# Fitting a minibinder to a helix of a GSKIP domain protein

A tyrosine stands out on the helical binding site of the GSKIP domain-containing protein from Smittium megazygosporum. Its broad ring offers a surface for nonpolar packing, with charged residues to one side and leucines and another tyrosine to the other. Here, a 64-residue minibinder is varied against that site. All structures and binding effects described below are computed predictions, not measurements.

Target sequence: MQDLNEELENSLKDHSYGILGYRILQSDKESSPRAYVDLLEGVTLLLQISIRGYNTVEIESNGTDNAATGKIKVGSTYESLTALLRQNSGGFREKMYTELYSALEKVKNE

Starting binder sequence: SVFFSKKEILEEIEYLMEIADKESRKILKKFKDALKNDNGSPSKEMIEEAKDVLKKEMKEMEEN

A model of the two together, with the target as the first chain:
């Protein structure tokens, strides 16, 4: 059996370089795991993982004029957390590409 | 620093190919094909070209 709680935690740890933080919610065995994810834009997502992938369940925003909330797609399912964050967080995307550049410097060459 | 797996690099390269101009896409495709090859690895020149494409895309993101 796939352990979605472990997958969610590992995925969030792997993406911590590009978010402000996360807090994994306790869930029973029959519910899909969820976490609050604080984006660099100051928006908090309620993130969910299931056998179909990752989706945003809802959005928490601390202001009337946070333009980042208008670009976030609730309900859309992504095959990976990377895809979800790339599409929904420009701040994450900038950090990710900085890390990708560093990773390319380390690729073994012939 | 957390972005070291070959699979993760390939995923992002494919995304960049979707948004890049024709010339950059050719560069990225050569890099991708070489990185996927179990019997080899990309040349230093291919790596530098891919880094140049990525740098260009990062600059465009800052301007938008």
């Amino acid at each position: 059996m796939q352990d979605l709680n472990e997958e969610l935690e590992n995925s969030l740890k792997d993406h911590s370089y590009g978010i402000l933080g996360y807090r994994i919610l306790q869930s029973d065995k029959e519910s899909s795991p969820r976490a609050y994810v604080d984006l660099l834009e100051g928006v908090t997502l309620l993130l969910q993982i299931s056998i179909r992938g990752y989706n945003t369940v809802e959005i928490e925003s601390n202001g009337t004029d946070n333009a980042a909330t208008g670009k976030i797609k609730v309900g859309s399912t992504y095959e990976s957390l990377t895809a979800l964050l790339r599409q929904n967080s420009g701040g994450f995307r900038e950090k990710m590409y900085t890390e990708l550049y560093s990773a390319l410097e380390k690729v073994k060459n012939e | 620093s957390v972005f070291f797996s070959k699979k993760e690099i390939l995923e992002e390269i494919e995304y960049l190919m979707e948004i890049a101009d024709k010339e950059s896409r050719k560069i990225l495709k050569k890099f991708k094909d070489a990185l996927k090859n179990d019997n080899g690895s990309p040349s230093k020149e291919m790596i530098e070209e891919a880094k140049d494409v990525l740098k260009k895309e990062m600059k465009e993101m800052e301007e938008n």

That tyrosine is target Y97, which initially meets binder L16, L54, M58 and M61. The binder's third helix follows the target from R93 toward its C-terminus, while its first helix reaches target R86, M96 and L100. Every substitution is in the binder, and each variant is compared with the parent sequence, meaning the best design up to that point.

## The loops and the ends of the target helix

The predicted effect of V2L's three-part variant, V2->L/S41->A/A50->L, is negative. In the N-terminal loop, L2 keeps its contact with target Y17 and adds E99. In the third helix, L50 rests on target L104, which alanine only grazed. However, loop residue 41 loses its hydrogen bond to the backbone of target E110, and binder P42, K44 and I47 give up contacts with target V107 or N109. These losses may outweigh the new packing, though no single substitution can be blamed.

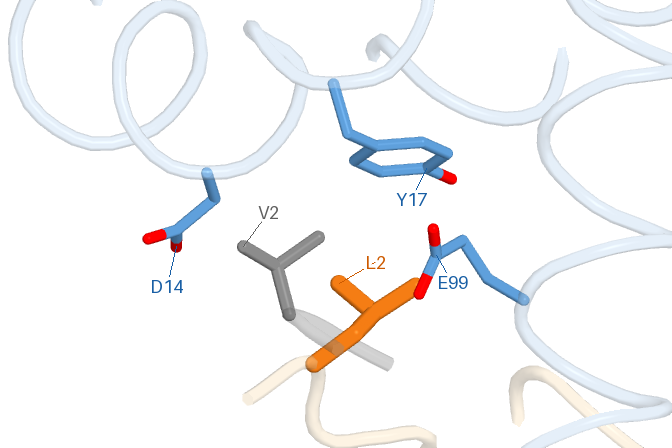
V2->L is shown near target D14, Y17 and E99, with the old side chain in gray, the new one in orange and target residues in blue. Each close-up shows one of several predicted models, with close polar atoms joined by dashes; a bond that most other predictions lack is treated as absent in the text.

E62->R, at the end of the third helix, has a positive predicted effect. The glutamate has no lasting target contact, whereas arginine lies against target E94 and forms a salt bridge with it. Binder M61 also picks up E94. Replacing a like charge with a long, oppositely charged side chain plausibly explains the gain, and R62 joins the parent sequence.

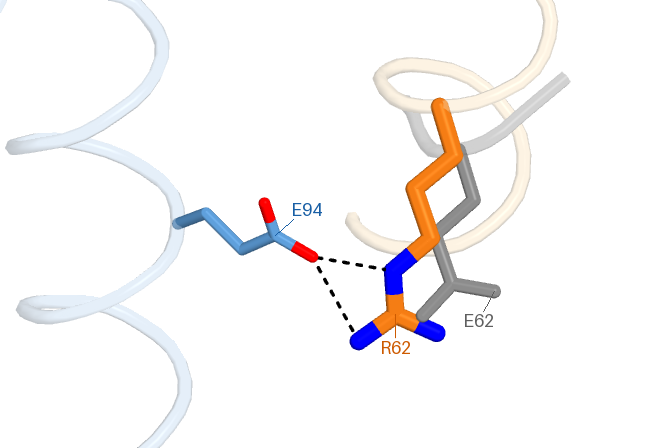
E62->R is shown beside target E94.

For A50->N, in the third helix, the predicted effect is strongly negative. Alanine just brushes target L104, and the variant cannot be placed reliably on the target, so there are no new contacts to read. Asparagine is polar and a poor helix former, either of which could hurt here. A50 stays.

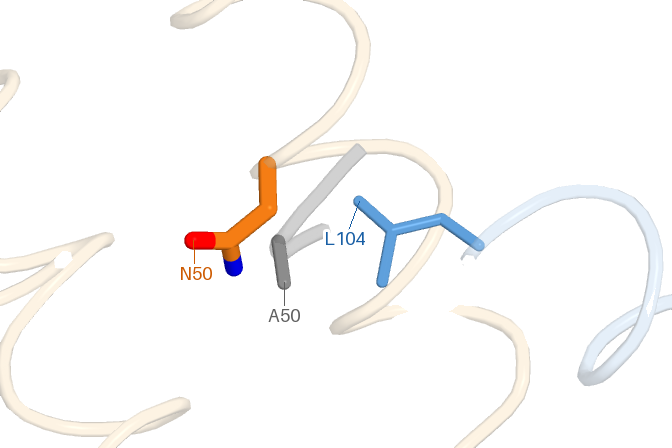
A50->N is shown beside target L104.

S43->E, in the loop before the third helix, comes out negative in the prediction. Serine lightly touches target N109 and E110, but glutamate finds no stable partner. Neighboring binder P42 loses both its packing against target V107 and its backbone hydrogen bond with E110. Repulsion from the acidic E110 may displace the loop, and S43 is retained.

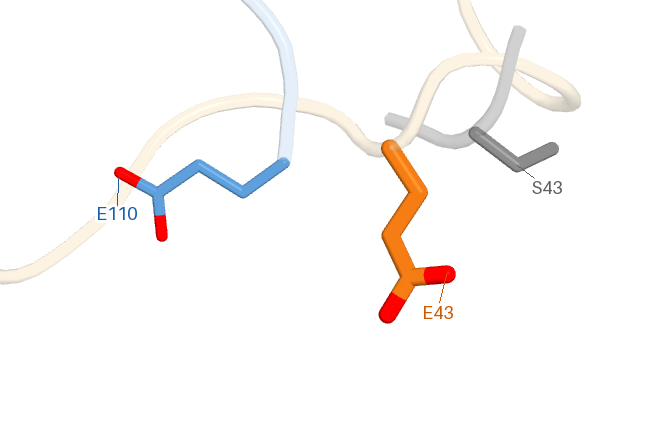
S43->E is shown with target E110.

## The first helix against target R86, M96 and L100

I9->V has a strongly negative predicted effect. Valine, shorter by a carbon, still reaches target L100. Farther away, binder P42 loses target V107 and E110, and binder K44 loses target N109, although binder E48 gains a salt bridge with target K108. The local contact does not explain so large a penalty; perhaps the smaller side chain changes how the helices settle. The parent sequence keeps I9.

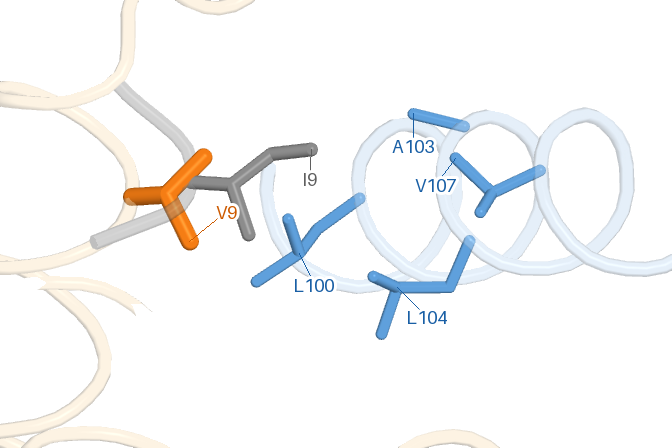
I9->V is shown among target L100, A103, L104 and V107.

With E12->M, the predicted effect is negative. Glutamate forms a salt bridge with target R86 while leaning on M96. Methionine touches target M96 and L100 but cannot replace that polar link. Binder E8 also ends up near the like-charged target D14, and binder P42 loses its backbone hydrogen bond. Added packing by binder F4 and Y15 apparently fails to compensate, and the variant is dropped.

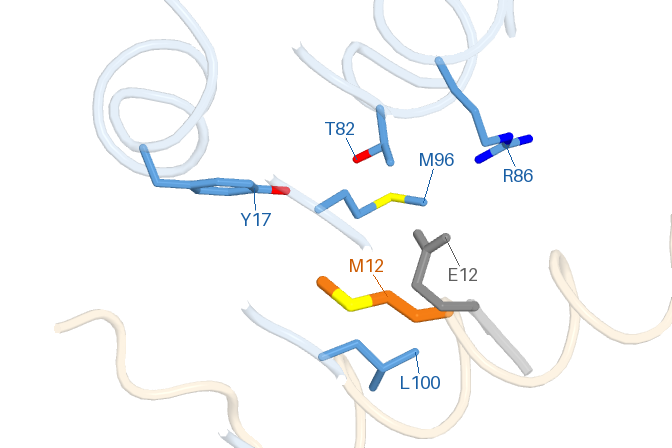
E12->M is shown with target Y17, T82, R86, M96 and L100.

E12->N is predicted to be neutral. Like methionine, asparagine contacts target M96 and L100, but it also hydrogen-bonds to R86. Together, the two variants suggest that a polar partner for target R86 matters more than a full negative charge. With no clear gain, E12 remains.

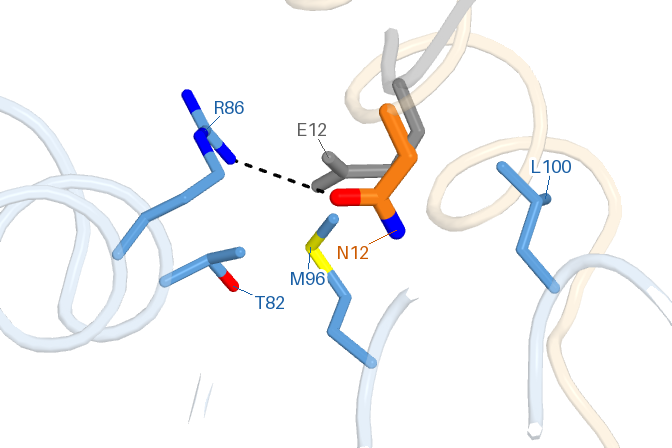
E12->N is shown with target T82, R86, M96 and L100.

## The third helix along target R93 to K108

For S24->D/K51->Q/M61->E, the predicted effect is positive. Position 24, in the second helix, has no persistent target contact before or after. Q51 trades lysine's salt bridge with target E105 for hydrogen bonds to E105, K108 and the backbone of Y101, while still lying against Y101 and L104. Its amide can both donate and accept hydrogen bonds, which suits this patch of mixed charge. E61 gives up methionine's contact with target Y97 and forms a salt bridge with R93.

Elsewhere, binder F4 gains target M96, binder Y15 gains target R93, and binder K44 shifts from target N109 to K108. Binder P42 lets go of target V107 and E110, so those loop contacts appear dispensable in this setting. The new polar interactions are a likely source of the gain, but their separate contributions are unknown. All three substitutions are carried forward.

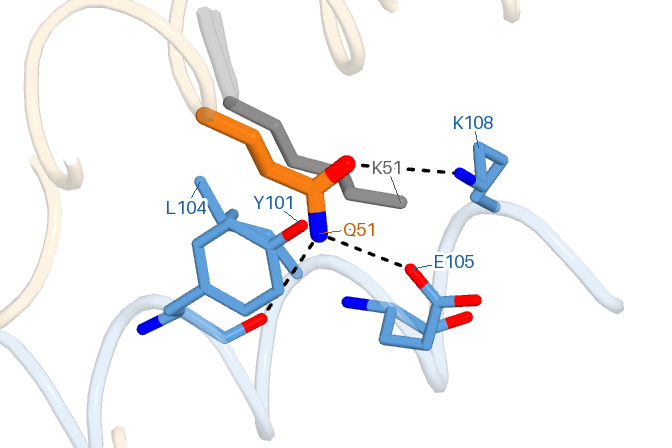
K51->Q is shown with target Y101, L104, E105 and K108.

E48->G leaves predicted binding about the same. Glutamate lies along target K108 and forms a salt bridge with it, while glycine hardly reaches it. That bridge may be worth little, possibly because binder Q51 also engages the lysine. The parent sequence retains E48.

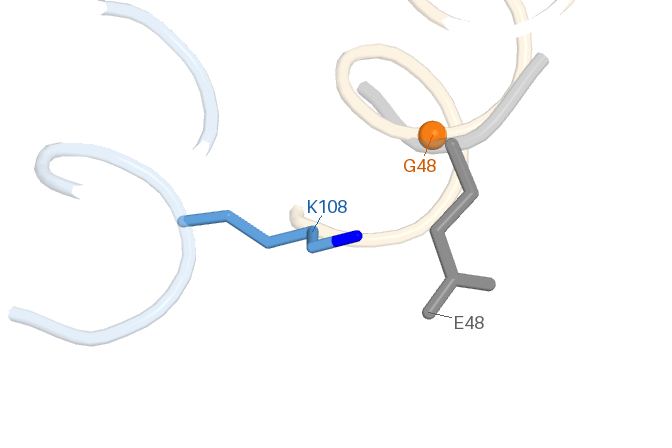
E48->G is shown beside target K108.

The predicted effect of E57->T is strongly negative. Both side chains contact target Y97, but binder F4, Y15 and K44 lose target M96, R93 and K108, respectively, while binder P42 regains target V107. Threonine branches close to the backbone and is less comfortable in a helix, so it may shift the binder's fit. E57 stays.

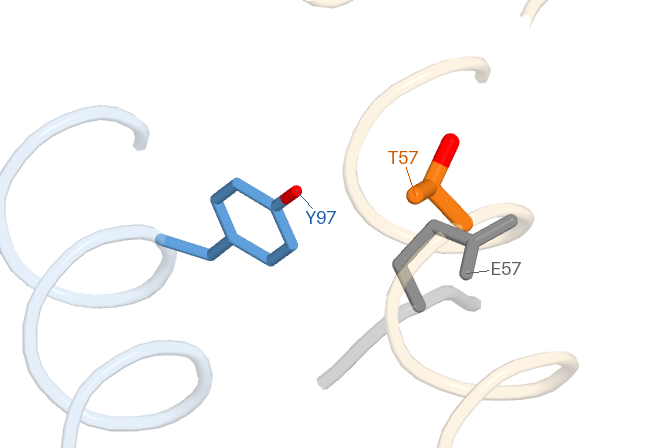
E57->T is shown beside target Y97.

M58->I gives a positive predicted effect. Methionine touches target Y97, T98 and Y101; isoleucine keeps Y97 and T98 and exchanges Y101 for E94. A compact, less flexible nonpolar side chain may fit this spot better. Isoleucine also branches near the backbone, so branching is not a liability everywhere on this helix. I58 enters the parent sequence.

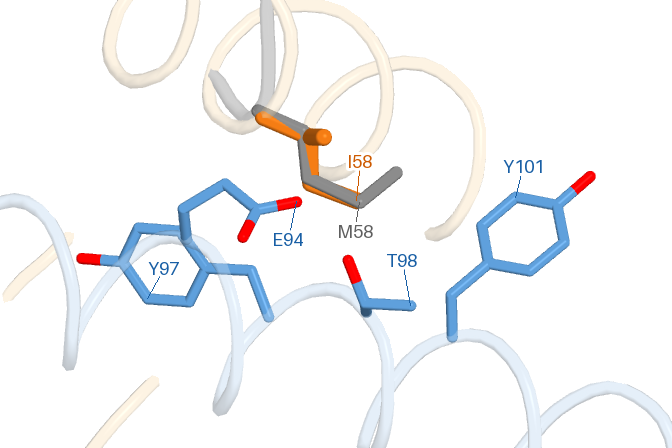
M58->I is shown with target E94, Y97, T98 and Y101.

With L54->T, the predicted effect is strongly negative. Leucine nestles among target Y97, L100 and Y101, and the variant yields no dependable model of the complex. A shorter, more polar side chain probably fills this hydrophobic patch poorly. L54 is kept.

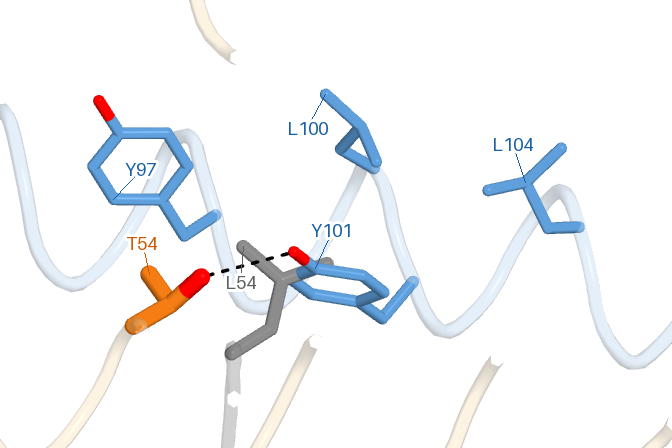
L54->T is shown among target Y97, L100, Y101 and L104.

The combination I19->V/L54->T/E57->Q is negative in the prediction. V19, in the first helix, comes just within reach of target Y97. T54 contacts the same target residues as leucine, and Q57 stays on Y97. Binder F4 and I9 move from target M96 and L100, respectively, to A103, and binder I58 loses target E94. The penalty is smaller than for L54->T alone, so one or both companions seem to soften it, but the parent sequence is unchanged.

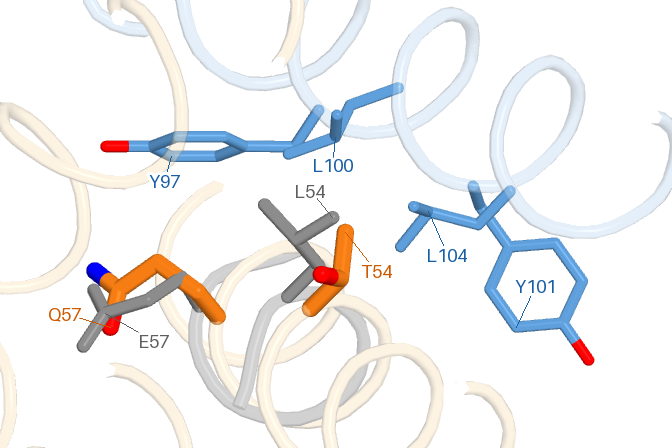
L54->T and E57->Q are shown with target Y97, L100, Y101 and L104.

## The connecting loops and the rim near target R86

D21->S has a neutral predicted effect. In this loop after the first helix, neither aspartate nor serine holds a target contact, which fits the lack of change. D21 remains.

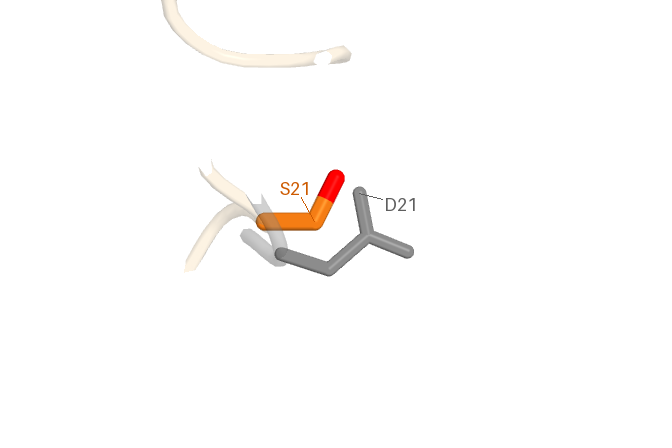
D21->S is shown with no target residue close enough to draw.

For I19->V/D21->S/S41->T, predicted binding is essentially unchanged. None of these positions engages the target consistently, before or after. The hydrogen bond that binder S41 makes in the starting design is already absent from the parent sequence, so threonine has none to disturb. The substitutions are not adopted.

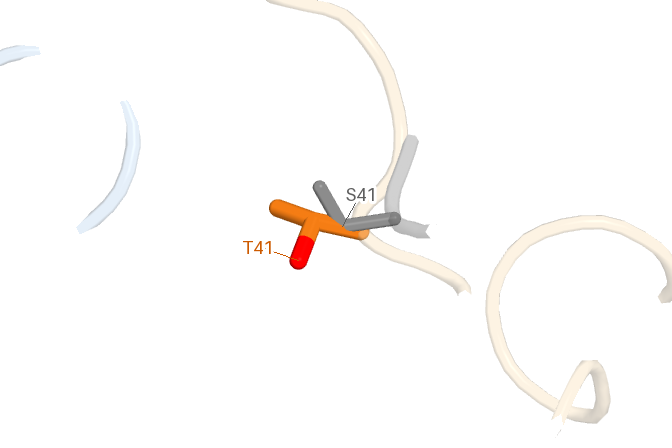
S41->T is shown with no target residue within drawing distance.

Y15->A, in the first helix, is neutral in the prediction. Tyrosine lies against target R86 and R93, while alanine keeps only R86, and binder I47 gains target V107. The large ring seems to contribute little despite its contacts. The parent sequence keeps Y15.

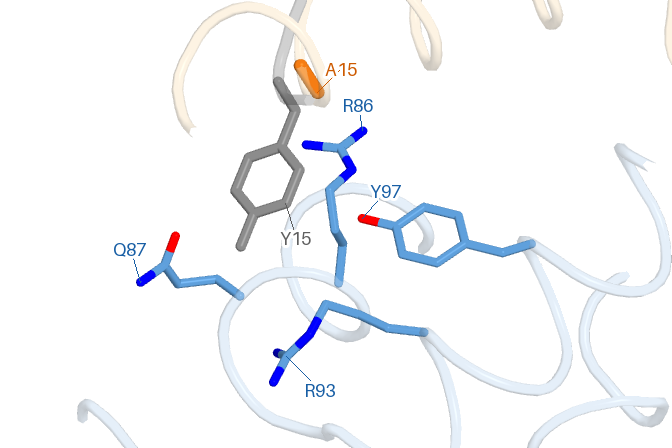
Y15->A is shown with target R86, Q87, R93 and Y97.

## The whole interface

The best design carries S24->D/K51->Q/M58->I/M61->E/E62->R. Relative to the start, the predicted effect is strongly positive, and the interface is modelled with confidence.

Final binder sequence: SVFFSKKEILEEIEYLMEIADKEDRKILKKFKDALKNDNGSPSKEMIEEAQDVLKKEIKEEREN

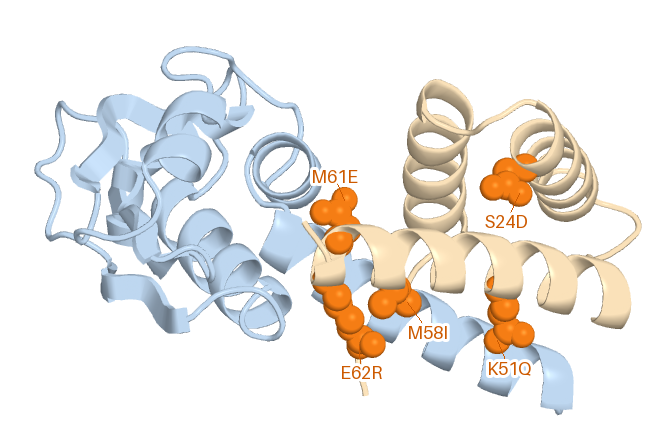
The final complex is shown with the target in pale blue, the binder in pale orange and the side chains that differ from the start as orange spheres.

The predictions favor a well-filled nonpolar center: binder L54 among target Y97, L100 and Y101, binder I58 against target Y97 and T98, and binder I9 on target L100. Binder F4, L16, F31 and I47 extend that surface, though no variant tests them.

Around the center, they favor matched polar partners. Binder R62 pairs with target E94, and glutamate or asparagine at binder position 12 serves target R86. Binder Q51, between target E105 and K108, and binder E61, opposite target R93, are supported only as a group with D24. Binder positions 15, 21 and 48 tolerate the smaller residues tried.

The predictions argue against shortening binder I9, placing threonine at 54 or 57, putting asparagine at 50 or glutamate at 43, and trading the polar contact at position 12 for nonpolar packing alone.